Biochemist: The target is TusB, a sulfurtransferase complex subunit from Budviciaceae: MLHTVSHSPYQIDMNTLSNAVGQSDVLVLMQDSVTAALKESRWLALLIQRNPINIYVLREDIEARGLLLLIDSRVEIIDYSGLVDLSVNHYPQVNW

The starting binder is a nanobody: QLQLVETGGGLVKPGGSLRLSCVVSGFPVSDGLIAWVRQAPGKELEWVSSIRPLTRELYYEDSVKGRFTISTDNAKNTLYLQMSSLKPEDTAVYYCARGRVPSDLELYYHWGQGTQVTVSS

Predicted complex (target, then binder):
């Protein structure tokens, strides 16, 4: 399953998200949610602690916000091409 | 069930070559970081090489650069390690592993059972 997050992560119940995420799922942070991928993000730490899931952040959205150098090394930066590649291998898609 | 299964280990003479394979089940091999990690007899785990297939970023430990090549075949869901110019120091159990950061083994969370590589005259 492909999980996309477009809203501020503080509007999302972490227990609900963590329970919905399976072992073979991936999560992509985009738009306003990209601030959750920053170094020392408590939200990111809690999610990783609960789920052995691959977490990605959209390059276009972090560049638009001037955040590129601040992204945590545990999150993989991808562009729209990488998002398409993930969607080929992960379905259905769930937006949060 | 998520699984990583290594094959291709064996006995080889110094200067020889060997190709390790890791067949991945339950997730696409292209997802995130996947790596080779080895443990020589009586030693700690040593990170060898990692790949991020989506971004085509390749990482090698200094002692294997130029001798080892990491790659994936996404159609077969398989990770490879092509080893050449093998030395007795390369003798180890080689593990396929899934992690978050190339050389930080504490951030590795799925492991195979390993395949033995022995380099000996």
């Amino acid at each position: 399953m492909l999980h996309t997050v477009s809203h501020s992560p503080y509007q999302i119940d972490m227990n609900t998200l963590s329970n919905a995420v399976g072992q073979s799922d991936v999560l992509v942070l985009m738009q306003d949610s990209v601030t959750a991928a920053l170094k020392e993000s408590r939200w990111l730490a809690l999610l990783i602690q609960r789920n052995p899931i691959n977490i990605y952040v959209l390059r276009e959205d972090i560049e638009a916000r001037g955040l590129l150098l601040l992204i945590d090394s545990r999150v993989e930066i991808i562009d729209y091409s990488g998002l398409v590649d993930l969607s080929v291998n992960h379905y259905p898609q769930v937006n949060w | 069930q998520l699984q990583l299964v290594e094959t291709g280990g064996g006995l080889v003479k110094p200067g020889g070559s060997l190709r390790l394979s890791c067949v991945v089940s339950g997730f696409p091999v292209s997802d995130g970081l996947i790596a080779w990690v080895r443990q020589a007899p009586g030693k700690e785990l040593e990170w060898v090489s990692s790949i991020r297939p989506l971004t085509r970023e390749l990482y090698y430990e200094d002692s294997v650069k130029g001798r080892f090549t990491i790659s994936t075949d996404n159609a077969k869901n398989t990770l490879y390690l092509q080893m050449s110019s093998l030395k007795p120091e390369d003798t180890a159990v080689y593990y396929c592993a899934r992690g978050r950061v190339p050389s930080d083994l504490e951030l590795y969370y799925h492991w195979g059972q390993g395949t033995q590589v022995t380099v000996s005259s």

How does it sit?

Structural biologist: All structures and outcomes here are computed predictions, not measurements. Numbering runs sequentially along each chain, without an antibody scheme.

In the binder's CDR1, Pro28 and Asp31 meet target His90, and Gly32's backbone hydrogen-bonds to target Tyr56. In CDR2, Arg52 forms a salt bridge with target Glu76, while Leu54 rests against target Tyr56 and Leu86. CDR3 covers target Ile48, Asn51 through Asn54, Ser73 and Arg74.

Biochemist: Would the binder swap Asp31Met be a gain or a loss for binding?

Structural biologist: A predicted loss. Asp31 hydrogen-bonds to target His90 and, through its backbone, to target Asn54. With methionine, the binder has no reliable placement, perhaps because the histidine needs a polar partner.

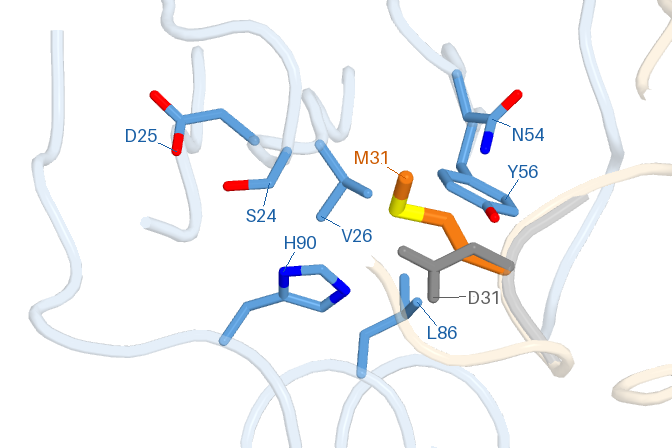
Asp31Met overlaid on the earlier pose, with the old side chain gray, the new one orange and target residues, including Asn54 and His90, blue. In every panel, a dashed line is a polar contact in that particular model; the text goes by what most predictions agree on, which may be fewer bonds.

Biochemist: Briefly, how does Arg100Glu change binding?

Structural biologist: It erodes predicted binding. Arg100 in CDR3 lies against target Ile48 and hydrogen-bonds to the target backbone at Asn51 and Ile53. Glutamate cannot donate such bonds, which may explain why this candidate's pose is uncertain.

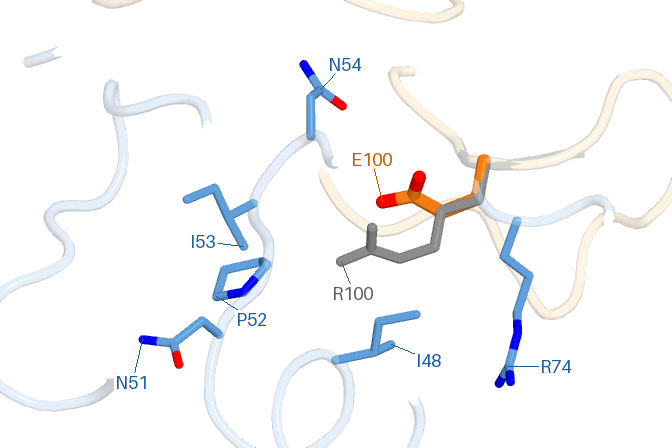
Arg100Glu overlaid on the earlier pose, near target Ile48, Asn51 and Ile53.

Biochemist: Does Glu106Asp bind better or worse than the incumbent, our best design so far?

Structural biologist: Neither; predicted binding looks about equal. Both acids lack a lasting target contact at this CDR3 position, so the starting design stays.

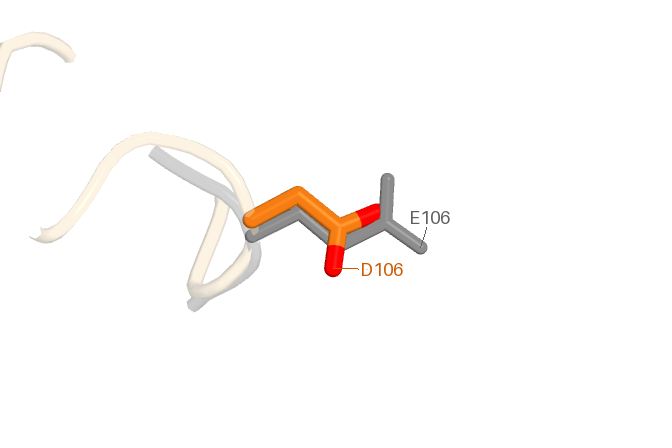
Glu106Asp, with no target residue close enough to draw.

Biochemist: Is Leu54Ser a gain or a loss?

Structural biologist: A computed loss. Leucine fits against target Tyr56 and Leu86, whereas serine leaves no dependable pose. It is probably too small and polar to cover that hydrophobic patch.

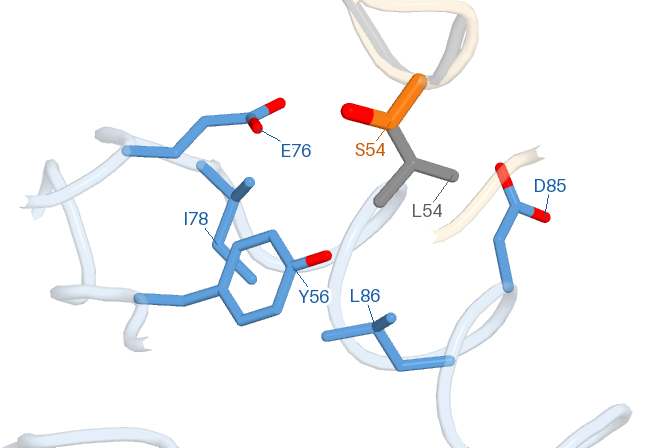
Leu54Ser overlaid on the earlier pose, near target Tyr56 and Leu86.

Biochemist: What does Tyr109Phe do to binding?

Structural biologist: It boosts predicted binding, and this candidate becomes the incumbent. Tyr109 in CDR3 touches target Pro52 and hydrogen-bonds to target Asn54. Phenylalanine gives up the bond but lies against both Pro52 and Ile53, suggesting that this target loop suits a fully nonpolar ring.

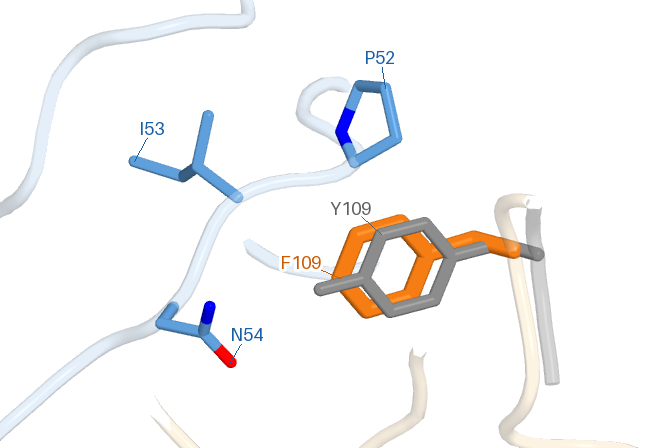
Tyr109Phe beside target Pro52, Ile53 and Asn54.

Biochemist: Is Leu107Glu better or worse than that incumbent?

Structural biologist: Better, as modelled, and it is carried forward. Both side chains reach from CDR3 to target Arg74, whose positive charge plausibly favors glutamate. Elsewhere, target Asn54 gains a hydrogen bond from binder Arg98 and loses the one to binder Asp31's backbone.

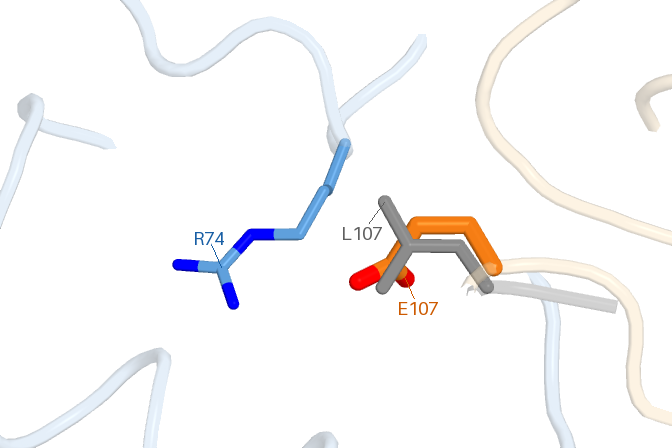
Leu107Glu beside target Arg74.

Biochemist: Would Leu58Ile be a gain or a loss?

Structural biologist: Neither one, by prediction, so the incumbent stays. This CDR2 position makes no consistent target contact with either side chain.

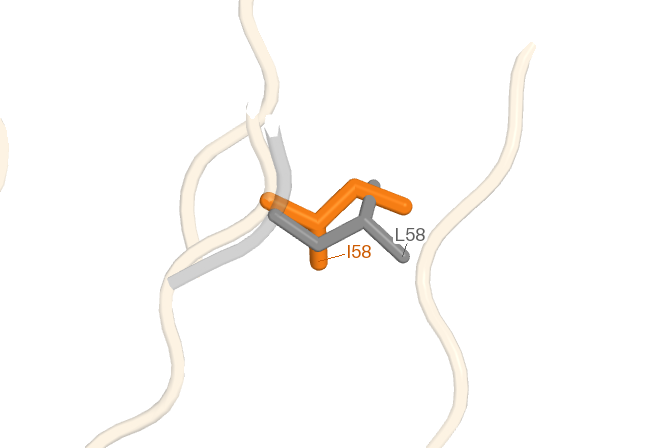
Leu58Ile, with no target residue near enough to show.

Biochemist: How does Arg98Phe change binding?

Structural biologist: It sharply erodes predicted binding. Arg98 in CDR3 hydrogen-bonds to target Asn54, which phenylalanine's ring cannot do, and no convincing pose remains. A long polar side chain may be needed here.

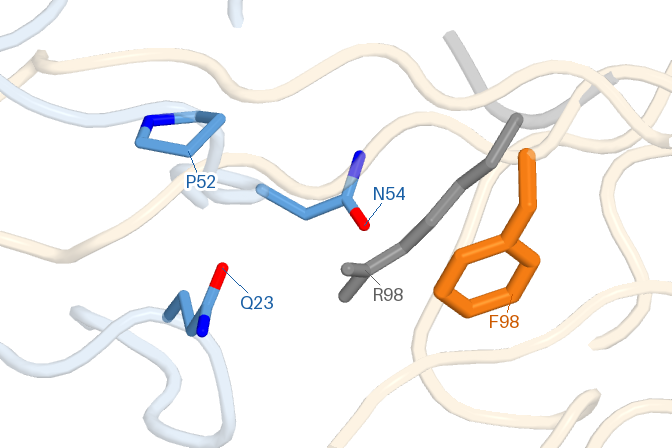
Arg98Phe overlaid on the earlier pose, near target Gln23, Pro52 and Asn54.

Biochemist: On the present incumbent, does Arg100Glu leave binding better or worse?

Structural biologist: Far worse, in the prediction. Arg100 now touches target Arg74 as well as Ile48 and still bonds to the target backbone. With glutamate the placement is again uncertain. Despite the nearby arginine, an acid probably sits poorly among backbone carbonyls.

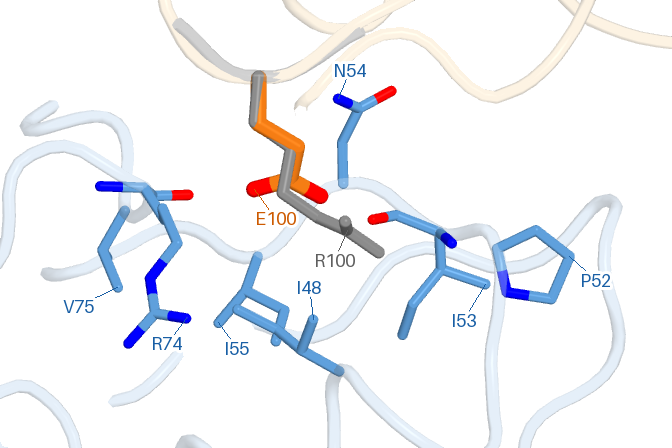
Arg100Glu overlaid on the earlier pose, near target Ile48, Ile53 and Arg74.

Biochemist: Is Arg98Thr a gain or a loss?

Structural biologist: A large predicted loss, with no trustworthy pose. Threonine can hydrogen-bond, but it lacks arginine's charge and may be too short to reach target Asn54.

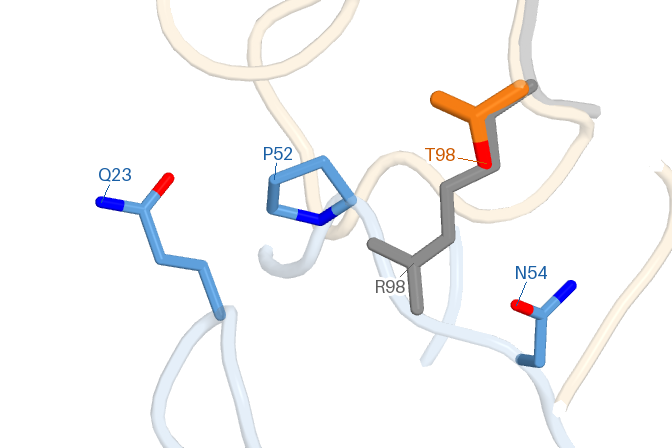
Arg98Thr overlaid on the earlier pose, near target Gln23, Pro52 and Asn54.

Biochemist: What is the effect of Gly99Leu?

Structural biologist: It severely erodes modelled binding. Gly99 in CDR3 hydrogen-bonds through its backbone to target Asn54, and the leucine candidate cannot be placed reliably. Leucine offers the same backbone groups, so I suspect the loop needs a shape that glycine adopts more easily.

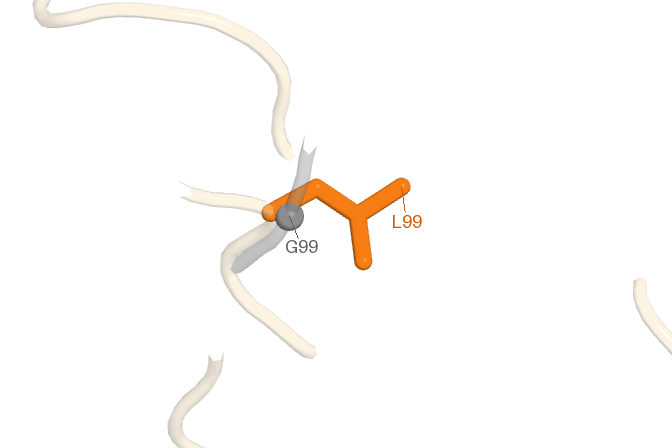
Gly99Leu overlaid on the earlier pose, with no target residue close enough to draw.

Biochemist: Is Arg100Asn better or worse than the incumbent?

Structural biologist: Worse, as computed. Asparagine still touches target Arg74 and adds a hydrogen bond to target Asn54, but it loses target Ile48 and the bonds to the target backbone. It seems too short to span the site.

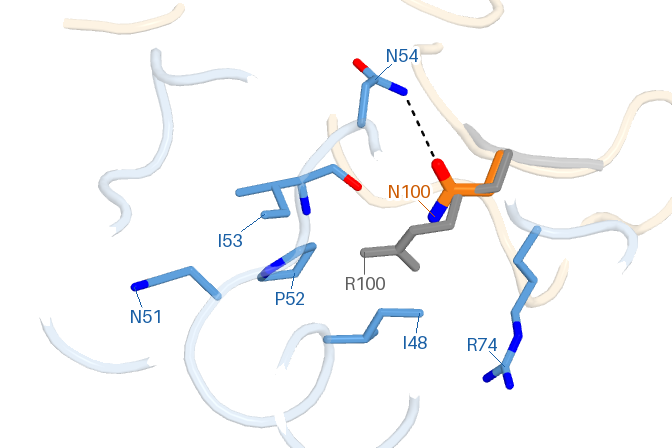
Arg100Asn among target Ile48, Asn54 and Arg74.

Biochemist: Would Val101Gly be a gain or a loss?

Structural biologist: A predicted loss. Valine in CDR3 leans on target Arg74, while glycine holds no steady contact. Binder Glu107 gains a salt bridge to that arginine, apparently too little to offset lost packing or a looser loop.

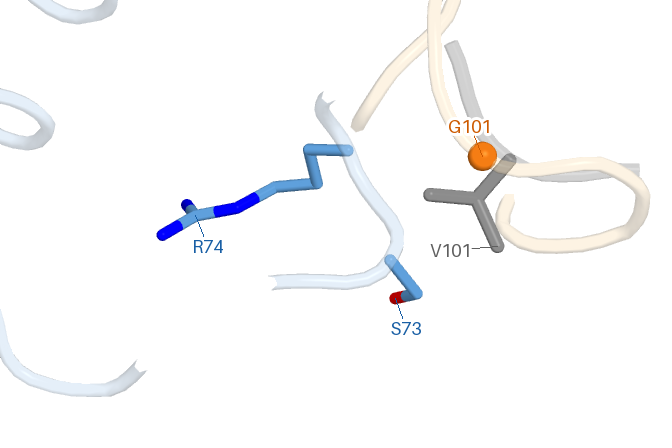
Val101Gly beside target Ser73 and Arg74.

Biochemist: How does Arg100Tyr change binding?

Structural biologist: It boosts computed binding and joins the incumbent. Tyrosine keeps the contacts with target Ile48 and Arg74 and the bond to target Ile53's backbone, losing the bond to target Asn51 but adding contact with target Pro52. Its ring probably fills the site better while the residue can still hydrogen-bond.

Elsewhere, binder Leu54 now reaches target Gly82, binder Thr55 meets target Glu76, and binder Arg98 loses its bond to target Asn54.

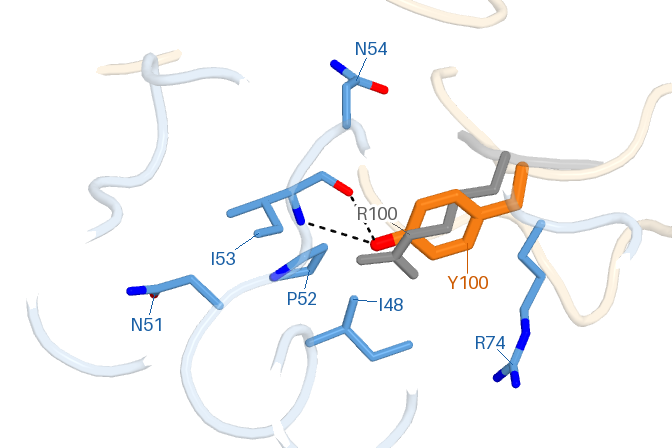
Arg100Tyr among target Ile48, Pro52, Ile53 and Arg74.

Biochemist: Does Arg98Ser now leave binding better or worse?

Structural biologist: Far worse, by prediction, with no dependable pose. Arg98 only grazes target Asn54 in this incumbent, so its contacts don't explain the drop. It may instead support the shape of CDR3, which would also fit the phenylalanine and threonine results.

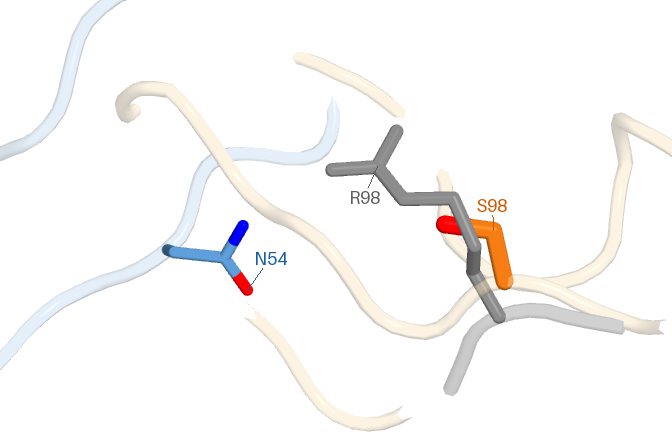
Arg98Ser overlaid on the earlier pose, near target Asn54.

Biochemist: Is Leu54Tyr a gain or a loss?

Structural biologist: A large modelled loss. Leucine nestles against target Tyr56, Gly82, Asp85 and Leu86. Tyrosine keeps all but Gly82 and adds a hydrogen bond to target Asn89. That exchange hardly explains the size of the loss, though the ring may be too bulky to seat closely against the target helix.

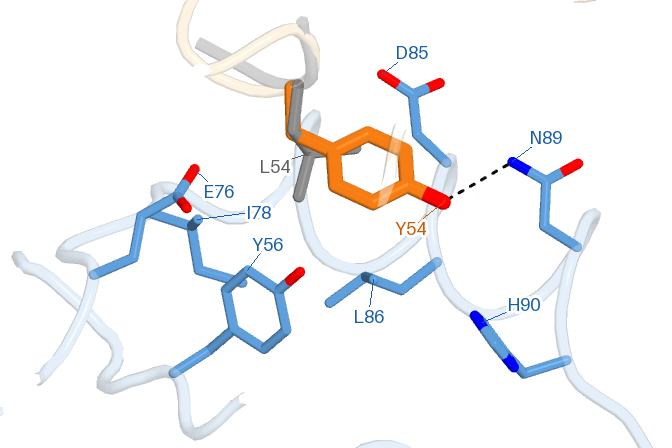
Leu54Tyr among target Tyr56, Asp85, Leu86 and Asn89.

Biochemist: What does Asp31Leu do to binding?

Structural biologist: It greatly erodes predicted binding. Leucine touches target Val26, Asn54 and His90 but forfeits aspartate's hydrogen bond to that histidine, and binder Pro28 loses contact with target Asn89. As with methionine, a greasy side chain seems a poor substitute for the polar one.

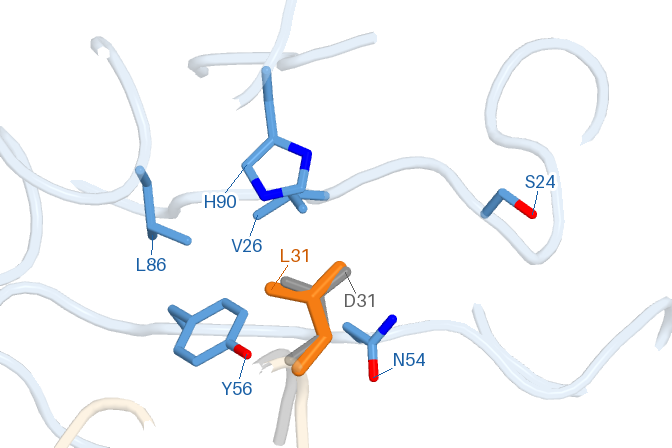
Asp31Leu among target Val26, Asn54 and His90.

Biochemist: Which design is best overall?

Structural biologist: Arg100Tyr + Leu107Glu + Tyr109Phe, which has a confidently modelled interface and is predicted to bind far better than the start. Its sequence is: QLQLVETGGGLVKPGGSLRLSCVVSGFPVSDGLIAWVRQAPGKELEWVSSIRPLTRELYYEDSVKGRFTISTDNAKNTLYLQMSSLKPEDTAVYYCARGYVPSDLEEYFHWGQGTQVTVSS

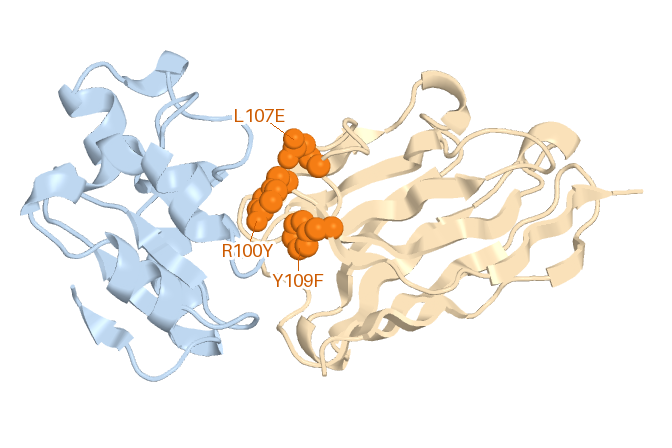
The whole final complex, with the target pale blue, the binder pale orange and the side chains of Arg100Tyr + Leu107Glu + Tyr109Phe as orange spheres.

Biochemist: So what does this target want from a binder?

Structural biologist: The predictions favor aromatic rings around target Pro52: tyrosine at binder position 100, where it also bonds to the target backbone, and phenylalanine at 109. Against target Arg74, they favor binder Val101 for packing and Glu107 for its likely charge match.

They also favor keeping binder Asp31 as a polar partner for target His90, and Leu54 as a medium-sized hydrophobe against target Tyr56 and Leu86. Binder Arg98 and Gly99 appear important, possibly for loop shape. Binder Pro28, Gly32 and Arg52 keep their contacts, though no swap tests them.

In the binder, the predictions argue against greasy residues at 31, serine or tyrosine at 54, glutamate or asparagine at 100, and glycine at 101, while conservative swaps at 58 and 106 make little difference.